Mutations in a minibinder designed against ribonuclease VapC from the PVC group

Target sequence: MIYLDSSYLAKLYIREPGSEEVERWLDARPEQVVCCLHGRLEVFAAFKRQQRAQRLTESHVRAAARRLETEEKAAVFRWLPIDALLMSSACAWMQKLPPSVFLRAADALHLACAADAGLKEIYSHDRHLLAAAAHFGLRGIDIISPKSK

Starting binder sequence: MEERMRELVAEYDASSSAERRYEIGRELVRLLARTRPSPDVFAASRRVIWRAMHEPEESLAAQ

Predicted complex (target, then binder):
Amino acid sequence: MIYLDSSYLAKLYIREPGSEEVERWLDARPEQVVCCLHGRLEVFAAFKRQQRAQRLTESHVRAAARRLETEEKAAVFRWLPIDALLMSSACAWMQKLPPSVFLRAADALHLACAADAGLKEIYSHDRHLLAAAAHFGLRGIDIISPKSK
Amino acid sequence: MEERMRELVAEYDASSSAERRYEIGRELVRLLARTRPSPDVFAASRRVIWRAMHEPEESLAAQ
């Protein structure tokens, strides 16, 4: 399994910086792509942000949502469930996290979900998630190259 | 079903038509909803599915 957070997964459904890099990186990898179920809401929030910024029209947002729905039903990628055990795990990880490490609840849920699934790696474009990954026993990876910076 | 997926992937790779590439991606999604191919055919189909949806906006706008 390859764990992508919502920042990566959204790039497969809307065109934005880094989309081509993520797509090419996946080309030769036969593993199932997974993301925790709350990432679904985060991807829809990402669509709304692009619409709010006038980078996507309402019709483009609806098309992206329909495509994501069709592809999730066909198991092109898979949502990992949220249950009480995962929530307890995420809370326990958060309690151990040093107070100097900033981490949002939704990002802690991604990290806990990947760790509970027995994964060693998580792919994200979120700098706080990436910095916190080692505290969950994970390697945080971002394959997207910053342009000239 | 798996043989058809292999044929569609090969057609995608040989095609220069943006419209046909888009249609192939959509057909592969429909086939994946009905069957579980081998890992190599799954990966090849997923590549086409995600590449086909990022084809030039000009192709989509012409529709």
């Amino acid at each position: 399994m390859i764990y992508l957070d919502s920042s990566y997964l959204a790039k497969l459904y809307i065109r934005e910086p880094g989309s081509e890099e993520v797509e090419r990186w996946l080309d030769a990898r036969p593993e199932q792509v997974v993301c925790c179920l709350h990432g679904r809401l985060e991807v829809f929030a990402a669509f709304k942000r692009q619409q709010r910024a006038q980078r996507l029209t309402e019709s483009h947002v609806r098309a992206a949502a329909r495509r994501l729905e069709t592809e999730e039903k066909a198991a092109v990628f898979r949502w990992l469930p949220i249950d009480a055990l995962l929530m307890s795990s995420a809370c326990a990880w958060m309690q151990k996290l040093p107070p100097s490490v900033f981490l949002r609840a939704a990002d802690a849920l991604h990290l806990a979900c990947a760790a509970d699934a027995g994964l060693k790696e998580i792919y994200s474009h979120d700098r706080h998630l990436l910095a916190a990954a080692a505290h969950f026993g994970l390697r945080g990876i971002d394959i997207i190259s910053p342009k000239s910076k | 079903m798996e043989e058809r997926m292999r044929e569609l992937v090969a057609e995608y790779d040989a095609s220069s038509s943006a419209e046909r590439r888009y249609e192939i991606g959509r057909e592969l999604v429909r086939l994946l909803a009905r069957t579980r191919p081998s890992p190599d055919v799954f990966a090849a189909s997923r590549r086409v599915i995600w590449r086909a949806m990022h084809e030039p906006e000009e192709s989509l706008a012409a529709q």

All structures and binding outcomes described here were computed, not measured.

Mutant 1. Binder Arg51 to Lys decreased predicted affinity. From helix 3, the arginine had formed salt bridges with target Glu23 and Asp27, whereas lysine kept only the bridge to Asp27. Its smaller charged group was probably less able to span both carboxylates.

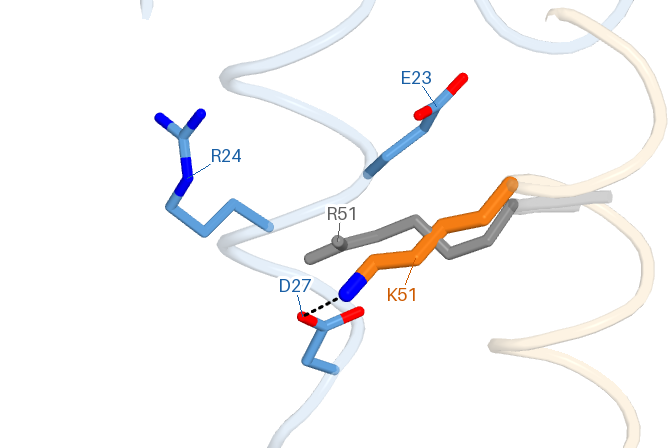
Arg51 to Lys near target Glu23, Arg24 and Asp27, with the old side chain gray, the new one orange and target residues blue. Here and below, any dashes link polar atoms that lie close in one sampled model; only those that persist from model to model count as bonds in the text.

Mutant 2. Changing binder Arg47 to Gln, also in helix 3, made predicted binding much weaker. Both side chains rested against target Asp27, so the contacts did not explain the loss. Removing a positive charge beside this acidic residue may have contributed.

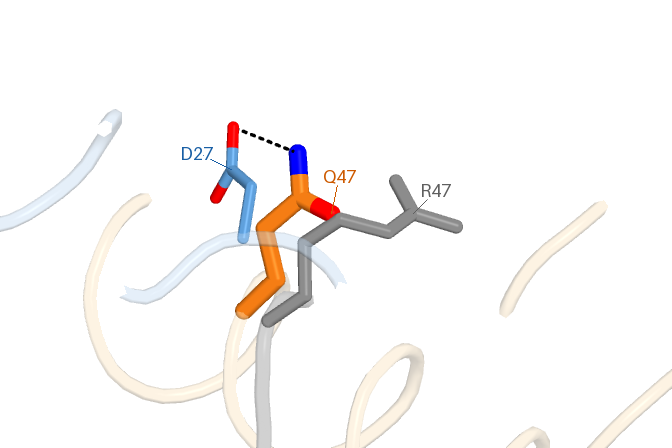
Arg47 to Gln beside target Asp27.

Mutant 3. Binder Met53 to Pro was predicted to boost binding. Methionine had packed against target Arg67, while proline only grazed target Arg15. Binder His54, however, gained packing and a hydrogen bond with Arg67, and binder Trp50 reached target Phe77. Proline disrupts helical hydrogen bonding and may have reshaped this part of helix 3 to its neighbors' advantage. This mutant became the parent sequence.

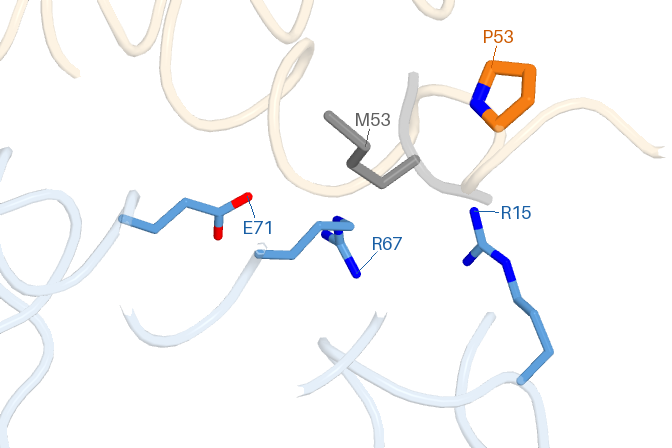
Met53 to Pro with target Arg15, Arg67 and Glu71.

Mutant 4. The predicted effect of binder Arg26 to Phe, in helix 2, was negative. Arginine had formed a salt bridge with target Glu71, despite lying near the like-charged target Arg67, and phenylalanine found no lasting partner. Binder Phe42 and Trp50 also lost contact with target Val76 and Phe77, respectively. The salt bridge apparently outweighed the nearby repulsion.

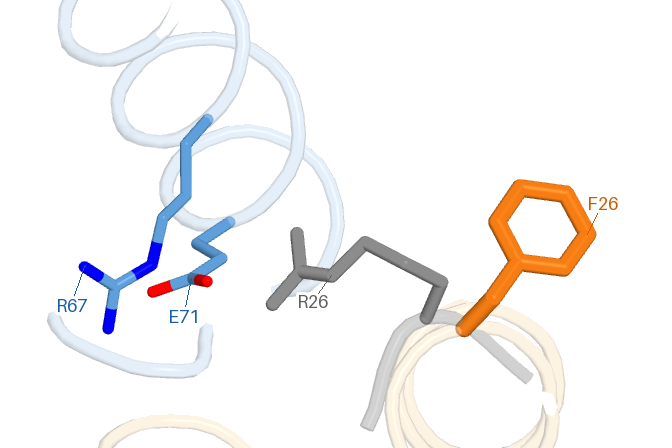
Arg26 to Phe with target Arg67 and Glu71.

Mutant 5. Binder Trp50 to Phe left predicted affinity essentially unchanged, and tryptophan was retained. This helix 3 residue had packed against target Leu12, Leu26, Val33, Val76 and Phe77 and hydrogen-bonded to Tyr13 and Glu71. Phenylalanine lost those bonds but packed against Leu12, Tyr13, Leu26 and Val76, while binder Phe42 slipped off Val76. An aromatic ring in this hydrophobic patch seemed to matter more than the hydrogen bonds.

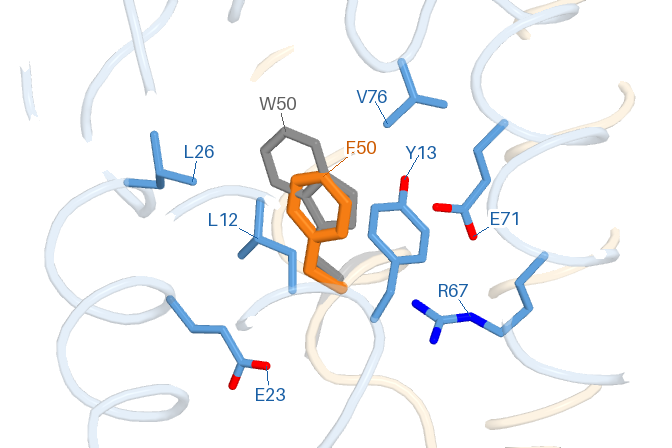
Trp50 to Phe among target Leu12, Tyr13, Glu23, Leu26, Arg67, Glu71 and Val76.

Mutant 6. Binder Gly25 to Ser had a neutral predicted effect and was not kept. Neither residue at this helix 2 position touched the target consistently. Binder His54 stopped packing against target Arg67, without evident cost.

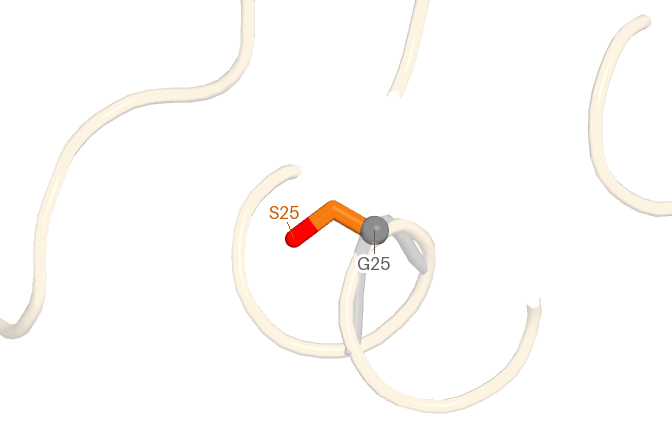
Gly25 to Ser, with no target residue close enough to be drawn.

Mutant 7. Together, binder Arg46 to Phe, Trp50 to Phe and His54 to Phe sharply decreased predicted affinity. No reliable complex was modelled. In the parent sequence, Arg46 had hydrogen-bonded to the backbone of target Arg29 and Glu31, and His54 to target Arg67, bonds that a phenyl ring cannot make. Since Phe50 alone had been tolerated, the other mutations, or the combination, were the likelier cause.

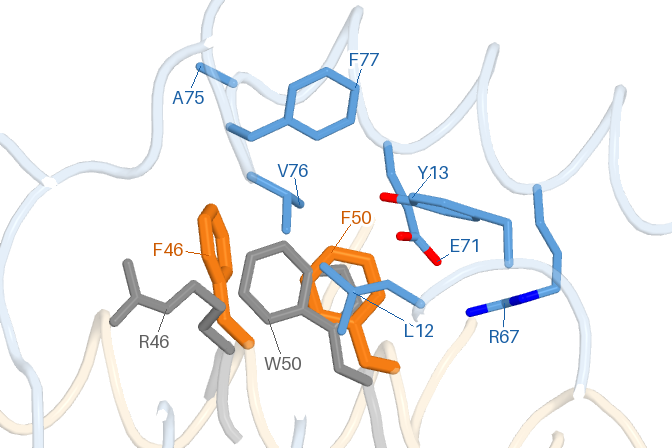
Trp50 to Phe and Arg46 to Phe, laid onto the earlier design's pose, with target Leu12, Tyr13, Arg67, Glu71, Ala75, Val76 and Phe77.

Mutant 8. Binder Arg26 to Ala, Arg46 to Met and His54 to Gln were jointly predicted to diminish binding greatly. The binder could not be placed with confidence. The mutations removed the side chains that had bridged to target Glu71, gripped the target backbone at Arg29 and Glu31, and lain against target Tyr13, Ile14, Arg15 and Arg67. Their individual costs could not be separated.

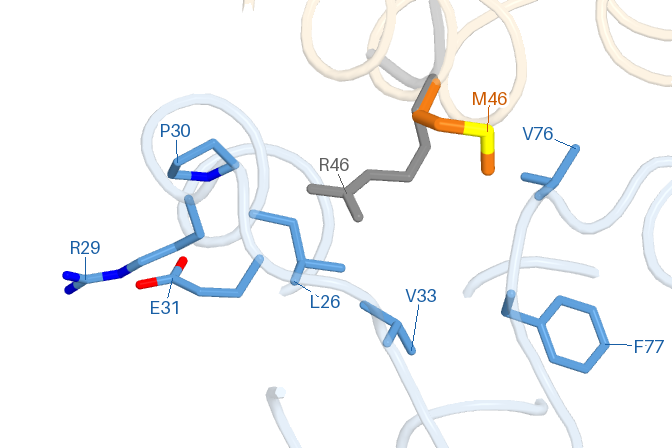
Arg46 to Met, laid onto the earlier design's pose, with target Leu26, Arg29, Pro30, Glu31, Val33, Val76 and Phe77.

Mutant 9. With binder Met5 to Phe, Ala33 to Met and Pro56 to Tyr, predicted affinity increased. In helix 2, Met33 added packing against target Thr70 to alanine's contact with Ala74. Positions 5 (helix 1) and 56 (helix 3) made no persistent target contact before or after. Binder His54 exchanged target Arg67 for packing against Leu12 and a hydrogen bond to Glu23, binder Pro53 settled against Arg67, and binder Leu60 left target His60. No single mutation could be credited, and all three passed into the new parent sequence.

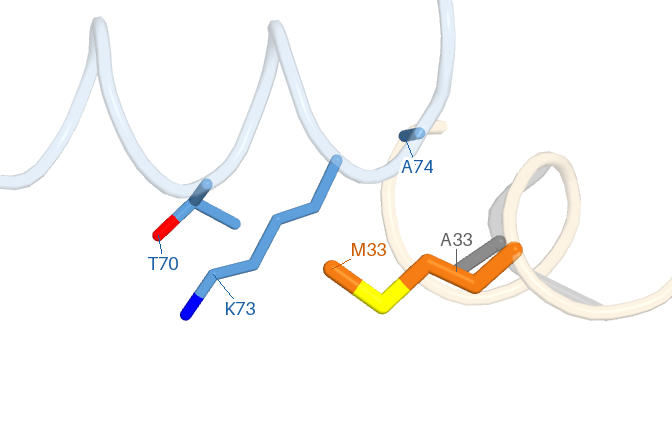
Ala33 to Met with target Thr70, Lys73 and Ala74.

Mutant 10. Predicted binding was weaker with binder Val29 to Leu, in helix 2. Valine had packed against target Thr70 and Glu71, but leucine met only Glu71, and binder Arg26 lost its salt bridge to that residue. New contacts elsewhere, including binder Met33 with target Lys73, did not compensate. The longer side chain may have shifted helix 2 on the target.

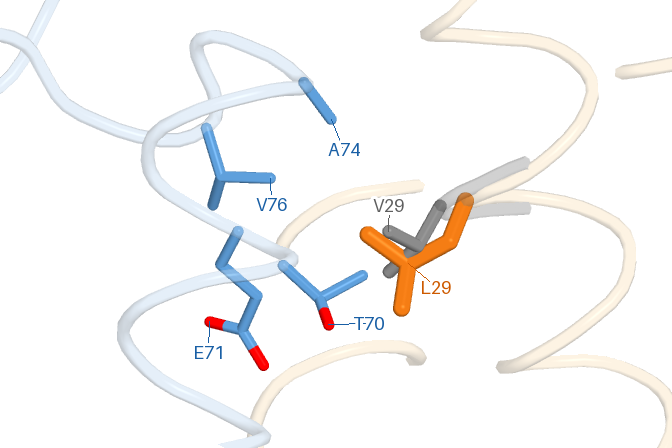
Val29 to Leu with target Thr70, Glu71, Ala74 and Val76.

Mutant 11. Combining binder Arg36 to Glu, Arg51 to His and His54 to Gly made little difference to predicted affinity, and the parent sequence stood. Loop residue 36 lost its hydrogen bond to the backbone of target Ala75, but also an unfavorable approach to target Arg78. His51 replaced the salt bridge to target Asp27 with a hydrogen bond and packed against Glu23, Arg24 and Asp27. Gly54 gave up target Leu12 and Glu23 and only brushed Arg15. Relief of repulsion near Arg78 and Arg24 may have offset these losses.

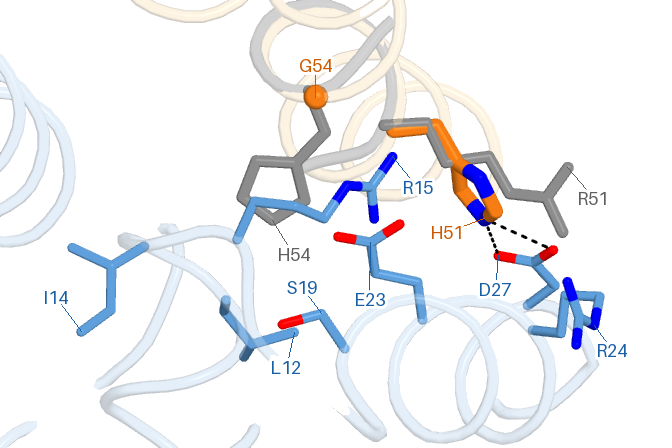
Arg51 to His and His54 to Gly with target Leu12, Ile14, Arg15, Ser19, Glu23, Arg24 and Asp27.

Mutant 12. Binder Met33 to Ile did not appreciably alter predicted binding and was not adopted. Isoleucine kept the contact with target Ala74 but not with Thr70, suggesting that the latter contributed little.

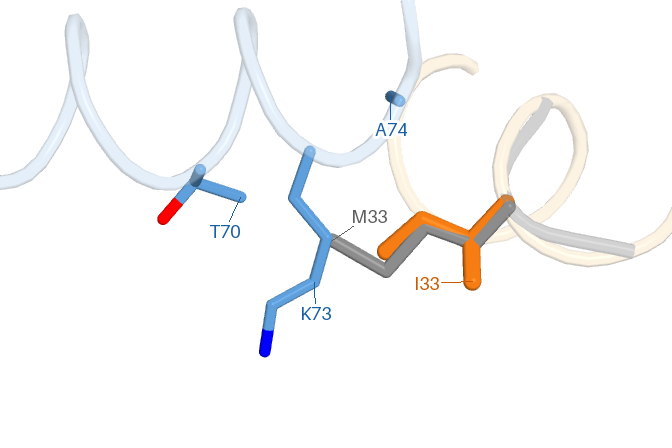
Met33 to Ile with target Thr70, Lys73 and Ala74.

Mutant 13. The predicted effect of binder Glu58 to Ile, late in helix 3, was neutral, so glutamate stayed. It had formed a salt bridge with target Arg15 while lying near the like-charged target Glu20. Isoleucine simply packed against Arg15, and the lost attraction and lost repulsion may have cancelled.

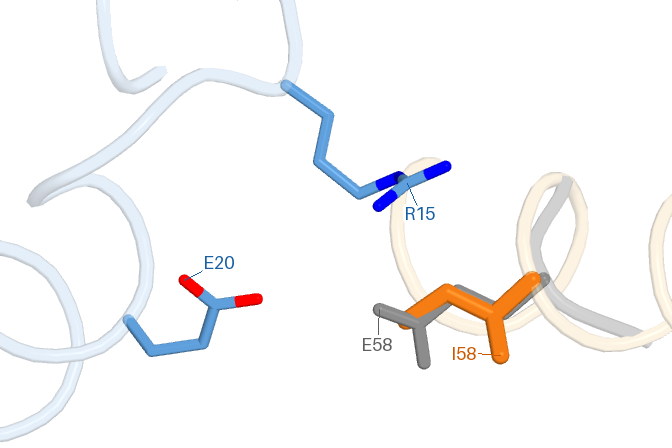
Glu58 to Ile with target Arg15 and Glu20.

Mutant 14. Reverting binder Met33 to Ala left predicted affinity about level, and the parent sequence was kept. Alanine touched target Ala74 but not Thr70. Binder Glu57 gained contact with target His60, while binder Phe42 lost target Val76. The gain in mutant 9 therefore seemed not to require Met33, and might have arisen indirectly from Phe5 or Tyr56.

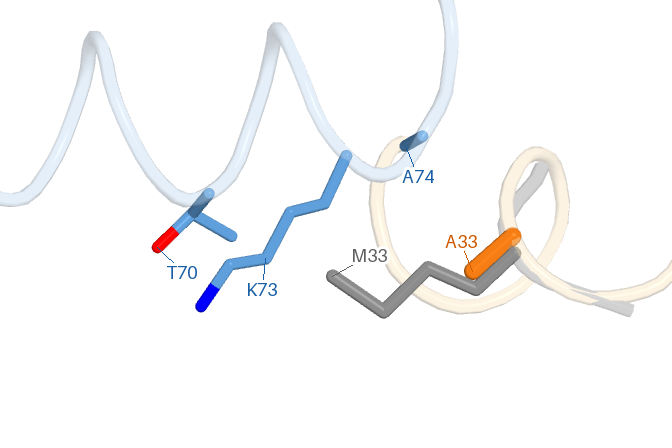
Met33 to Ala with target Thr70, Lys73 and Ala74.

Mutant 15. Binder Arg46 to Asn was predicted to diminish binding. From helix 3, arginine had hydrogen-bonded to the backbone of target Leu26, Arg29 and Glu31 and packed against Val76. Asparagine, probably too short to reach that backbone, merely skimmed Val76. Among other changes, binder Trp50 lost its hydrogen bond to target Glu71, and binder Phe42 its packing against Val76.

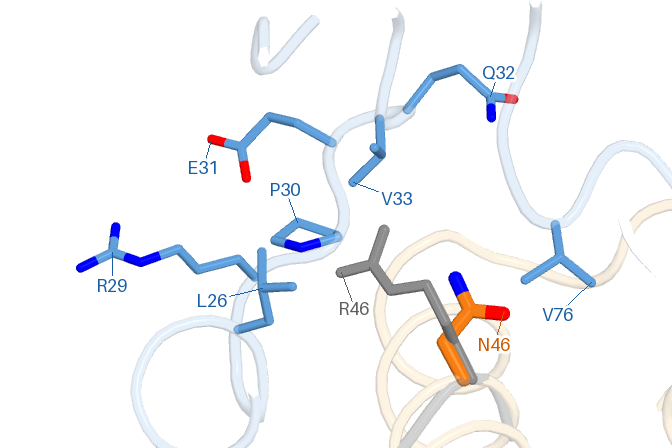
Arg46 to Asn with target Leu26, Arg29, Pro30, Glu31, Gln32, Val33 and Val76.

Mutant 16. Binder Arg46 to Tyr had a strongly negative predicted effect. No dependable binding mode emerged. A rigid ring with a lone hydroxyl presumably could not replace a flexible guanidinium side chain, which donates hydrogen bonds to backbone carbonyls in several directions.

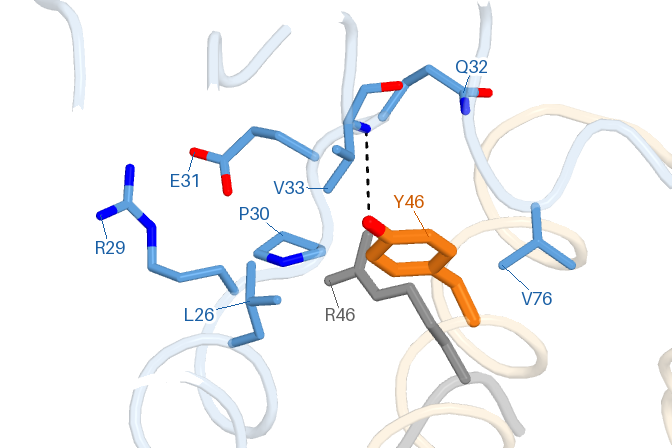
Arg46 to Tyr with target Leu26, Arg29, Pro30, Glu31, Gln32, Val33 and Val76.

Mutant 17. Predicted binding was far weaker with binder Leu32 to Phe, Phe42 to Lys and Arg51 to Leu. The modelled placement was too uncertain to assign contacts. Previously, Leu32 had lightly touched target Ala74 and Val76, Phe42 had packed against Val76, and Arg51 had paired with target Asp27. Added bulk or charge beside Val76, or the missing salt bridge, could each have contributed.

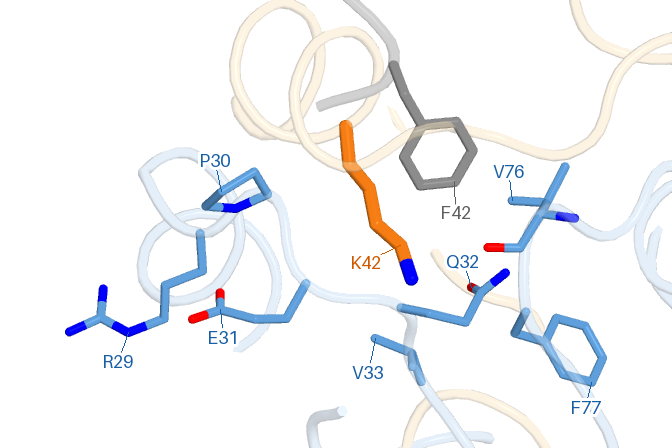
Phe42 to Lys, laid onto the earlier design's pose, with target Arg29, Pro30, Glu31, Gln32, Val33, Val76 and Phe77.

Mutant 18. Binder Leu32 to Arg, Arg46 to Lys and Ile49 to Met together decreased predicted affinity steeply. No trustworthy complex was obtained. Ile49 had packed against target Glu71 and Val76, and Leu32 had bordered Val76. Lysine preserved the charge at position 46 but not the guanidinium geometry, although the accompanying mutations prevented assigning the loss to it.

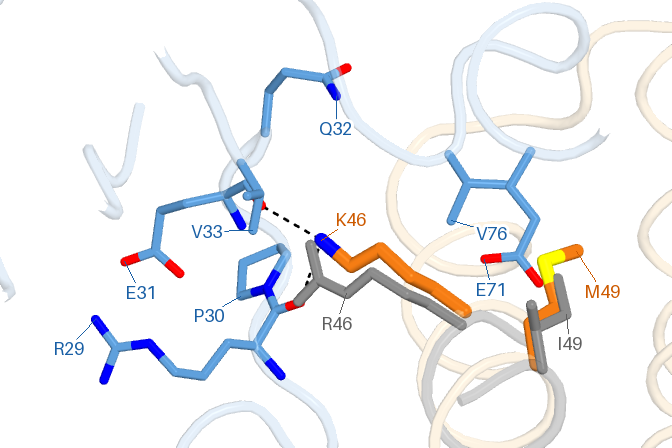
Arg46 to Lys and Ile49 to Met with target Arg29, Pro30, Glu31, Gln32, Val33, Glu71 and Val76.

The best design was mutant 9, which carried Met5 to Phe, Ala33 to Met, Met53 to Pro and Pro56 to Tyr. Its interface was modelled with confidence, and its predicted binding was far stronger than that of the starting binder.

Final binder sequence: MEERFRELVAEYDASSSAERRYEIGRELVRLLMRTRPSPDVFAASRRVIWRAPHEYEESLAAQ

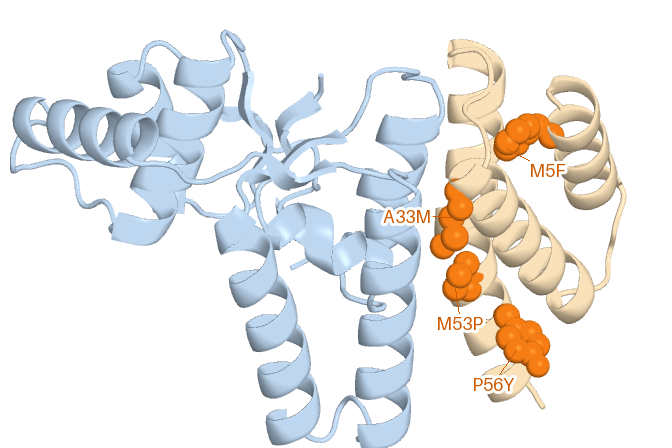
The whole final complex, with the target pale blue, the binder pale orange and side chains that differ from the start as orange spheres.

Overall, the predictions favored an aromatic side chain at binder position 50, Trp or Phe, against target Leu12, Leu26 and Val76, with binder Phe42 and Ile49 as nonpolar neighbors. Around this core they favored binder Arg46 for the target backbone at Leu26, Arg29 and Glu31, binder Arg47 and Arg51 for the acidic surface at target Glu23 and Asp27, and binder Arg26 for target Glu71. Compact Val was preferred to Leu at binder position 29, and Pro to Met at 53. Binder positions 25, 33 and 58 tolerated the changes tried, and His51 was tolerated in one combination. The predictions argued against enlarging Val29, removing the charge at binder positions 26 or 47, placing Lys at 51, and replacing Arg46, since every mutant lacking that arginine had weaker predicted binding.